The target was the aspartate carbamoyltransferase regulatory chain from Porphyromonadaceae: MNKDKMLVEAIRDGIVLDHIPAEKLFQIVALLHLDELSTPVTIGNNLLSARQERKGIIKMAGHFVSAEEIDKIALLAPNVHLNVIRDYQVVEKRKVSLPSEIHGLVRCSNPKCITNAEPMQTFFHTSIEETKGAKAVLECHYCGRKTRAEEAELL

The starting binder was a nanobody: EVQLVESGGGLVQPGGSLRLSCAASGFNLSLYDMGWFRQAPGQEREFVALIDSYSGDTDYSDSARGRFTISRDNAKNTVYLQMNSLKPEDTGVYFCAASTFLSPGNPVFADYWGQGTQVTVSS

Predicted starting complex, target first:
């Protein structure tokens, strides 16, 4: 017999981001402009995961993220789990990851790059650099400048 | 229609064992964090065990660690709690929970609850 009252309601349609590093939670809140939403948003931080690590979660009712937003999340916090909910059910669960090509999301760190001089979209290729512990590296398509993903400047 | 149905409870002597089952219907159990909680009369529901949907990592309350094991069988859409070395303080109603995420000690985040199965440990 279930005697407890549910305090946080299940969402019908929307998303849940789970396993957000606790220190990245508010950057993701800002990235997604959650302060501008009028539908229910649930934010928790410093929760414990099954591995006893601190994590954040964001639950958005009636709101979904674009592919561009997912790529920005992956730049800030790889390993975030995305749950897509339709009709009260999880219909997709996956770990966010960087795509092989990133357009218009990252500023090139080379001040001489044409993308810093002209009104054009930036373009980067992602790769894994094994000599640095399998870390993601962004290479500018136009000038060849390489930047670690965790040091990238988001536009 | 989402349902969680627990079974396997009963009366057992101290030191005994029980295996609880929780059959899920109306959703794919493999996409959800699953957990077990328990409630003694007059007390709040407390965390017992959880299993992470993606990694399969498990966690237990201090009282359950070393004695209880959570597992799941995705083909049967069922999660289990093997309870060994049972003590009278384990007596209570055991609830299965499912959520897009679970955190130890935070039952407020569960999306779905079963009706519960009674476990009574007495001599």
């Amino acid at each position: 017999m279930n005697k407890d009252k549910m305090l946080v309601e299940a969402i019908r349609d929307g998303i849940v981001l789970d396993h957000i590093p606790a220190e990245k939670l508010f950057q993701i809140v800002a990235l997604l402009h959650l302060d501008e939403l009028s539908t229910p948003v649930t934010i928790g931080n410093n929760l414990l995961s099954a591995r006893q690590e601190r994590k954040g979660i964001i639950k958005m009712a009636g709101h979904f993220v674009s592919a561009e937003e997912i790529d920005k999340i992956a730049l800030l916090a790889p390993n975030v789990h995305l749950n897509v909910i339709r009709d009260y059910q999880v219909v997709e669960k996956r770990k966010v990851s960087l795509p092989s090509e990133i357009h218009g999301l990252v500023r090139c760190s080379n001040p001489k790059c044409i993308t810093n001089a002209e009104p054009m979209q930036t373009f980067f290729h992602t790769s894994i650099e094994e000599t640095k512990g399998a870390k993601a590296v962004l290479e500018c398509h136009y000038c060849g400048r390489k930047t670690r993903a965790e040091e990238a400047e988001l536009l | 229609e989402v349902q969680l149905v627990e079974s396997g409870g009963g009366l057992v002597q101290p030191g005994g064992s029980l295996r609880l089952s929780c059959a899920a219907s109306g959703f794919n159990l493999s996409l959800y964090d699953m957990g077990w909680f328990r409630q003694a009369p007059g007390q709040e529901r407390e965390f017992v065990a959880l299993i992470d949907s993606y990694s399969g990592d498990t966690d237990y309350s201090d009282s359950a660690r070393g004695r209880f094991t959570i597992s799941r069988d995705n083909a049967k859409n069922t999660v289990y709690l093997q309870m060994n070395s049972l003590k009278p303080e384990d007596t209570g109603v055991y609830f299965c929970a499912a959520s897009t995420f679970l955190s130890p000690g935070n039952p407020v985040f569960a999306d779905y609850w079963g009706q519960g199965t009674q476990v009574t440990v007495s001599s």

Its CDR3 lay across the target's strands at Val16, Leu47 and Ile57, while CDR1 met Gln89 and Val90, and CDR2 reached Ala50, Arg51, Lys93 and Lys95. Numbering is sequential along each chain, with no antibody scheme. All structures were computed, and every binding outcome is a prediction from those models rather than a measurement.

## Variant 1

T58A with D59V left predicted binding unchanged. Binder position 58 still only grazed target Ala50. Val59 kept the packing against target Ala50 and Gln52 but lost the hydrogen bond to Gln52, while binder Leu31 gained a backbone bond to Lys93. The starting design remained the baseline.

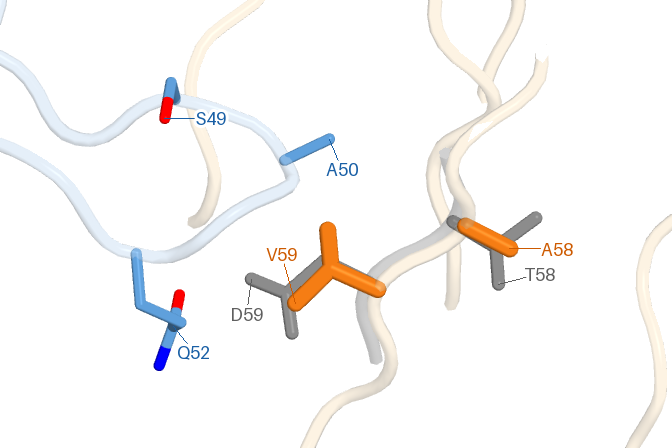
D59V and T58A are shown with old side chains in gray, new ones in orange, and target Ser49, Ala50 and Gln52 in blue. These views use one predicted model apiece and draw its polar contacts as dashes; the text goes by what most predictions agree on, which may be fewer bonds.

## Variant 2

Together, D52I, T58D, T100Y and Y112V were predicted to weaken binding severely. The nanobody could not be placed reliably. Tyrosine may have crowded target Val16, Ile85 and Val90, where Thr100 had rested, or the bond from Asp52 to target His19 may have been missed; neither effect was isolated.

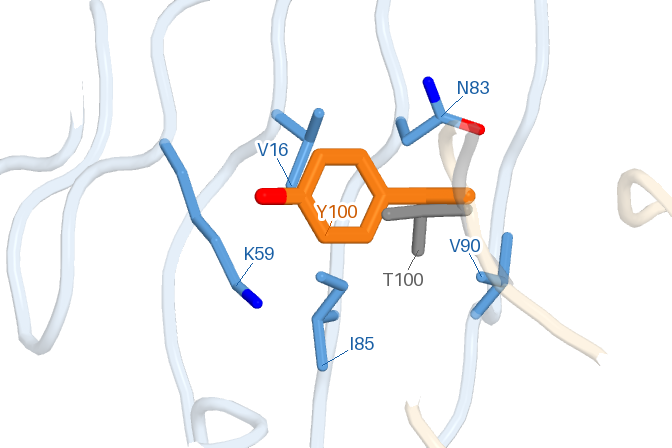
T100Y is overlaid on the earlier pose near target Val16, Ile85 and Val90.

## Variant 3

D59R made little difference to predicted binding. Arginine preserved the packing against target Ala50 and Gln52 and the bond to Gln52, suggesting that charge mattered little here. Binder Leu102 lost its backbone bond to Lys55.

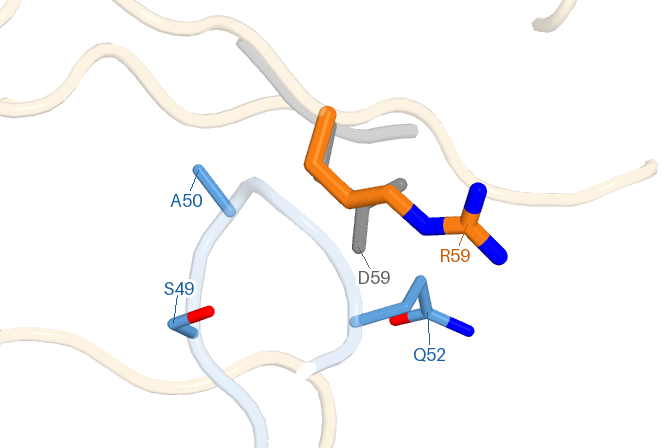
D59R appears beside target Ser49, Ala50 and Gln52.

## Variant 4

With S103D, the modelled interface deteriorated sharply. Serine had hydrogen-bonded to the backbone of target Leu48, and no dependable pose emerged without it. Aspartate cannot donate a bond as a hydroxyl does, and its charge may have been costly to bury.

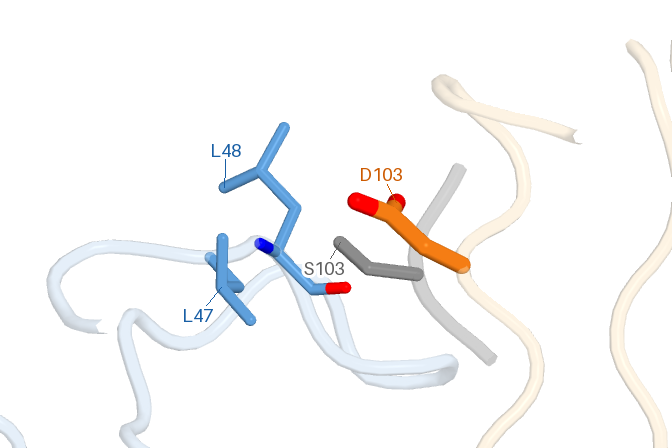
S103D is shown with target Leu47 and Leu48.

## Variant 5

Predicted binding held steady with V108F. Valine had nestled against target Leu7 and Val8, whereas the ring only skimmed them and Met6, so the extra bulk apparently bought nothing.

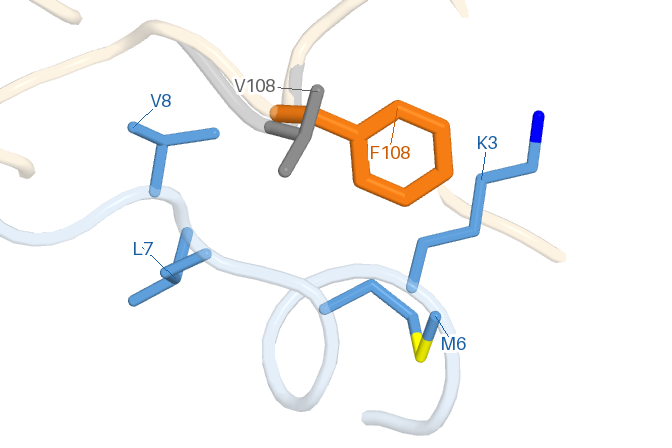
V108F appears near target Met6, Leu7 and Val8.

## Variant 6

D52E was predicted to strengthen binding. Aspartate had bonded to target His19; glutamate instead lay against Ala50 and hydrogen-bonded to its backbone. The extra methylene probably brought the same acidic group within reach of that loop. This became the baseline.

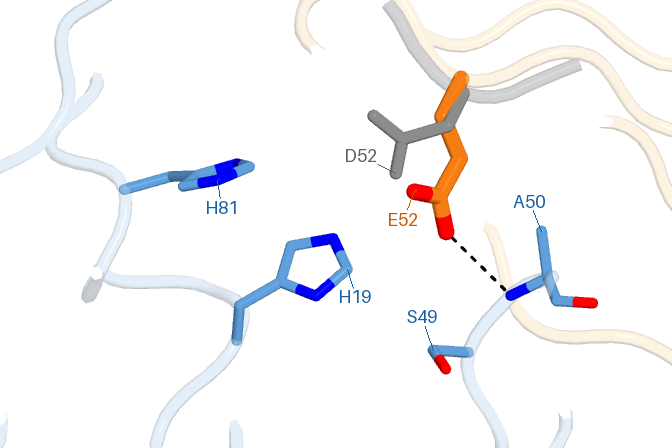
D52E is shown among target His19, Ser49, Ala50 and His81.

## Variant 7

After G105N, predicted binding was about the same. Asparagine leaned on target Leu48, where glycine had made no lasting contact, but this brought no evident benefit and was not kept.

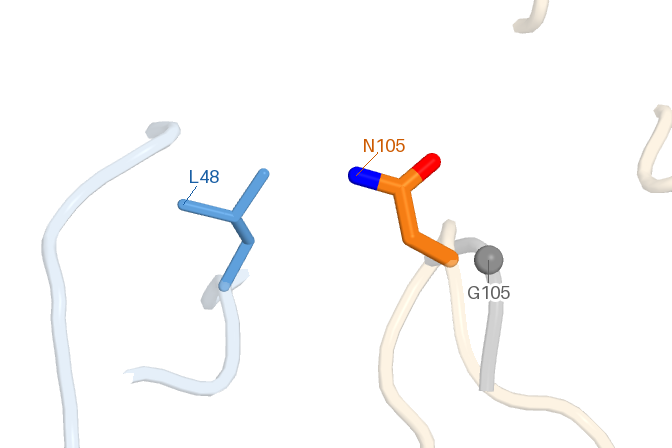
G105N appears beside target Leu48.

## Variant 8

Pairing Y32F with L102K greatly reduced predicted binding, leaving no trustworthy pose. Phenylalanine lacks the hydroxyl that presumably linked Tyr32 to the backbone of target Val90, and lysine added charge where Leu102's backbone had bonded to target Lys55. Either could have been responsible.

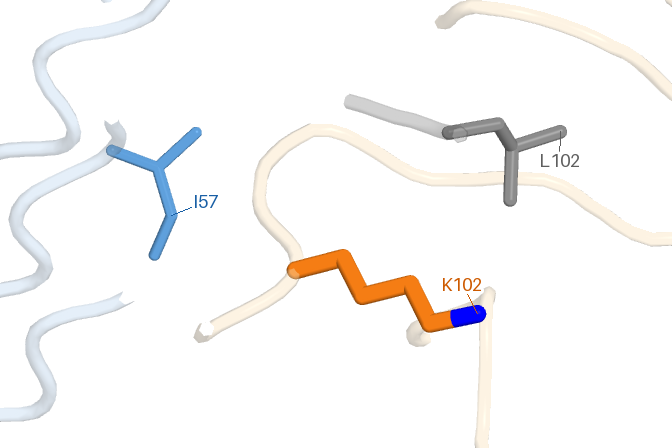
L102K is overlaid on the earlier pose beside target Ile57.

## Variant 9

L50F, D57E, F101I and L102H were jointly predicted to diminish binding. His102 added contacts with target Asp18, His19, Ser49 and Ala50, and Ile101 still met Val16 and Ile57. However, binder positions 50, 52 and 59 lost their hold on Ala50, and Glu57 scarcely reached Arg51. Loosening CDR2 plausibly outweighed the gains in CDR3.

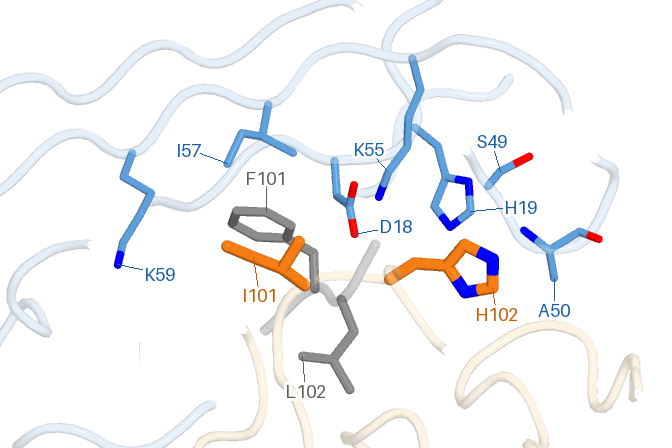
F101I and L102H are shown with target Asp18, His19, Ala50 and Ile57.

## Variant 10

V108G left predicted binding essentially unchanged. Packing against target Met6 gave way to a bond between the glycine and Leu7 backbones, suggesting that main-chain pairing could replace a hydrophobic side chain here.

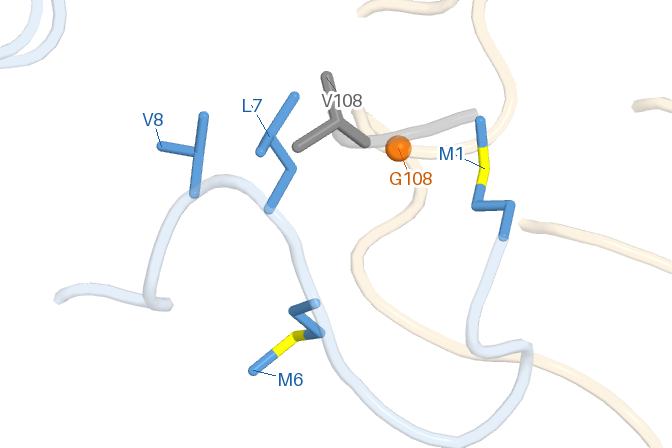
V108G appears near target Met6, Leu7 and Val8.

## Variant 11

The modelled interface deteriorated with Y32E, F101P, D111S and Y112R. Glu32 lost the bond to target Val90, Pro101 left Val16, and Ser111 gave up a salt bridge to Lys59, although Arg112 still bonded to the Tyr88 backbone. Binder Thr100 and Pro104 also shed contacts, so no single loss could be blamed.

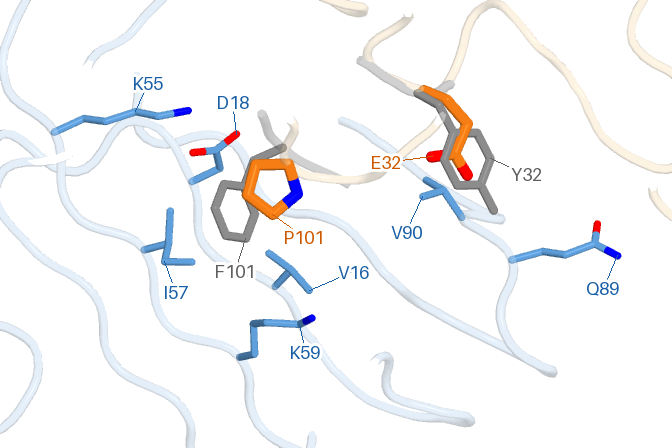
F101P and Y32E are shown with target Val16, Asp18, Ile57 and Val90.

## Variant 12

E52T plus V108F was predicted to weaken binding markedly. Thr52 lost the bond to target Ala50 and hardly reached it, while Phe108 kept contact with Met6 and paired with the Val8 backbone. V108F had been neutral on the earlier baseline, making the shortened residue 52 the likelier cause.

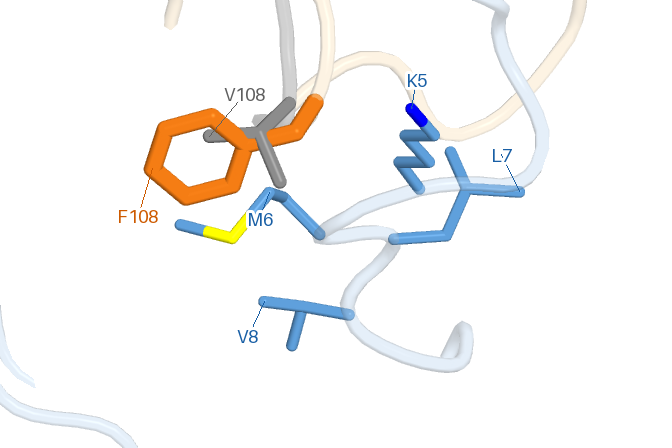
V108F appears beside target Lys5, Met6, Leu7 and Val8.

## Variant 13

Predicted binding was little altered by T100F. The ring extended the packing to target Asp18 and Asn83, but the backbone bond to Lys93 disappeared, as did hydrogen bonds from binder Tyr32 and Ser53. Added packing and lost bonds may have cancelled out.

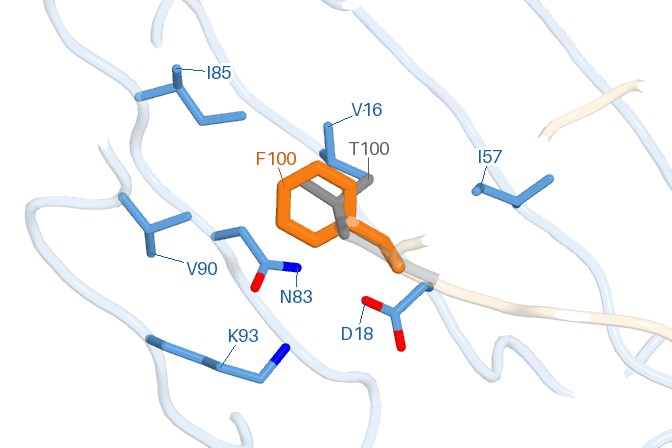
T100F is shown among target Val16, Asp18, Asn83, Ile85 and Val90.

## Variant 14

F101G with V108S was predicted to boost binding. Glycine surrendered the ring's packing against target Val16, Asp18 and Ile57, while Ser108 traded Met6 packing for a backbone bond with Val8. Binder Phe109 now reached Ile57 and Phe27 met Gln89, though Thr100 lost its bond to Lys93. Removing the ring may have let CDR3 resettle, but neither mutation was tested alone. Both entered the baseline.

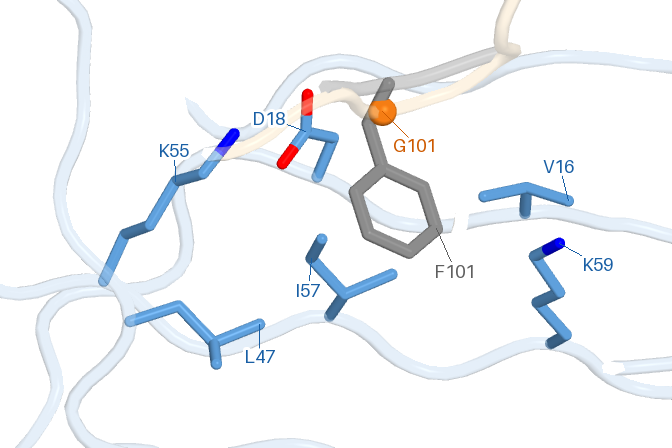
F101G appears with target Val16, Asp18, Lys55 and Ile57.

## Variant 15

D57W reduced predicted binding. Tryptophan lay against target Ala50 and Arg51 but forfeited aspartate's salt bridge to Arg51. Binder Glu52 took up that bridge and lost its Ala50 backbone bond, and Pro104 left Leu48. An acid at 57 seemed to suit this loop better than a large ring.

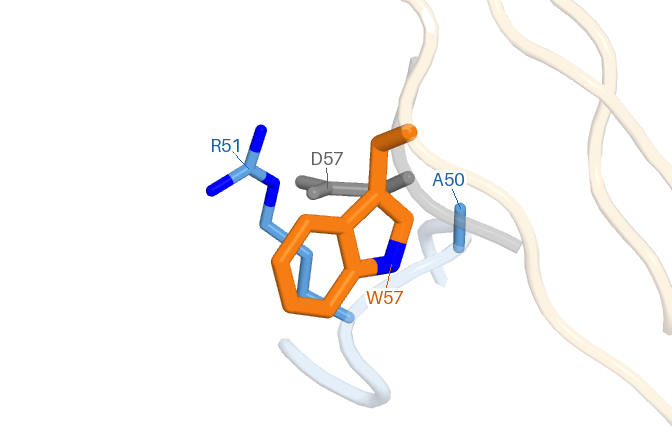
D57W is shown beside target Ala50 and Arg51.

## Variant 16

The combination of D57E, T100V, S108V and F109Y was predicted to diminish binding. Glu57 retained the bridge to target Arg51, and Val100 still met Val16. Val108, however, lost the pairing with target Val8, and Tyr109 kept Leu47 but left Gly44 and Ile57. These CDR3 losses offered a plausible, unproven explanation.

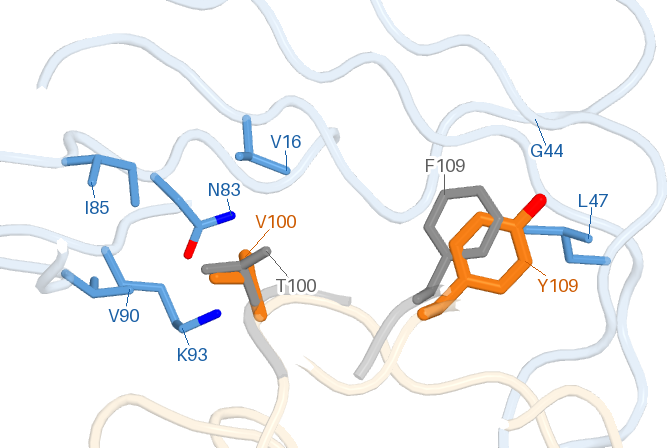
T100V and F109Y appear with target Val16, Gly44, Leu47 and Asn83.

## Variant 17

With Y54V, S55D, G105N and P107Q, the modelled interface improved. Val54 preserved tyrosine's packing against target His81, Lys93 and Lys95, and Asp55 added a salt bridge to Lys95. Asn105 met target Leu47 and Leu48 and bonded to the latter's backbone, while Gln107 merely brushed Leu7. Binder Asp33 gained a bridge to Lys93, and Thr100 gained backbone bonds to Asn83 and Lys93. Better charge matching probably helped, though credit could not be divided. All four were kept.

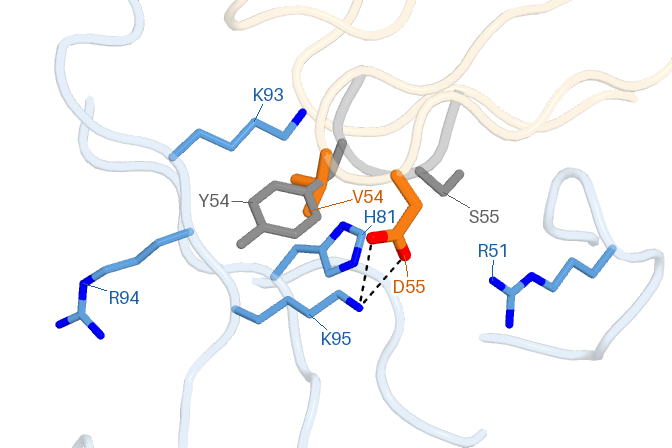
Y54V and S55D are shown near target His81, Lys93 and Lys95.

## The resulting design

The best design carried D52E, Y54V, S55D, F101G, G105N, P107Q and V108S, and its predicted binding was greatly improved over the start: EVQLVESGGGLVQPGGSLRLSCAASGFNLSLYDMGWFRQAPGQEREFVALIESVDGDTDYSDSARGRFTISRDNAKNTVYLQMNSLKPEDTGVYFCAASTGLSPNNQSFADYWGQGTQVTVSS

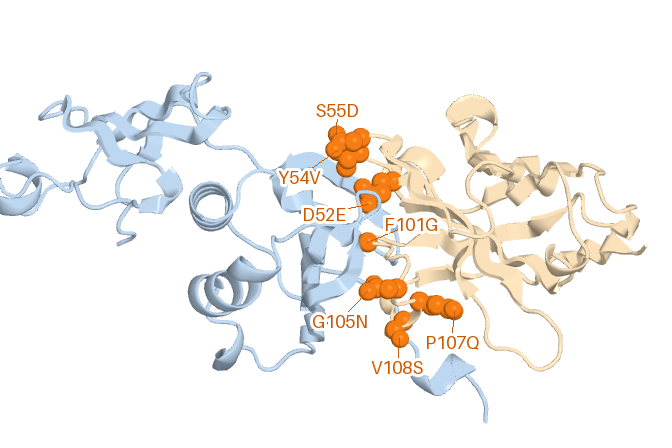
The final complex shows the target in pale blue and the binder in pale orange, with mutated side chains as orange spheres.

The predictions favored an acidic CDR2, with Glu52 long enough to reach the target's Ala50 backbone, Asp57 facing Arg51, and Asp55 facing Lys95. In CDR3, they favored Ser103 at the target's Leu48 backbone and small residues at 101 and 108 together, with Phe109 covering target Leu47 and Ile57. Binder Tyr32 against Val90 and Asp111 against Lys59 looked worth preserving, although both were changed only in combinations.

The models argued against aspartate at 103, tryptophan at 57 and probably threonine at 52, while larger side chains at 59, 100 or 108 brought no predicted gain by themselves. Overall, they favored matched charges and hydrogen bonds to the target's backbone over added bulk.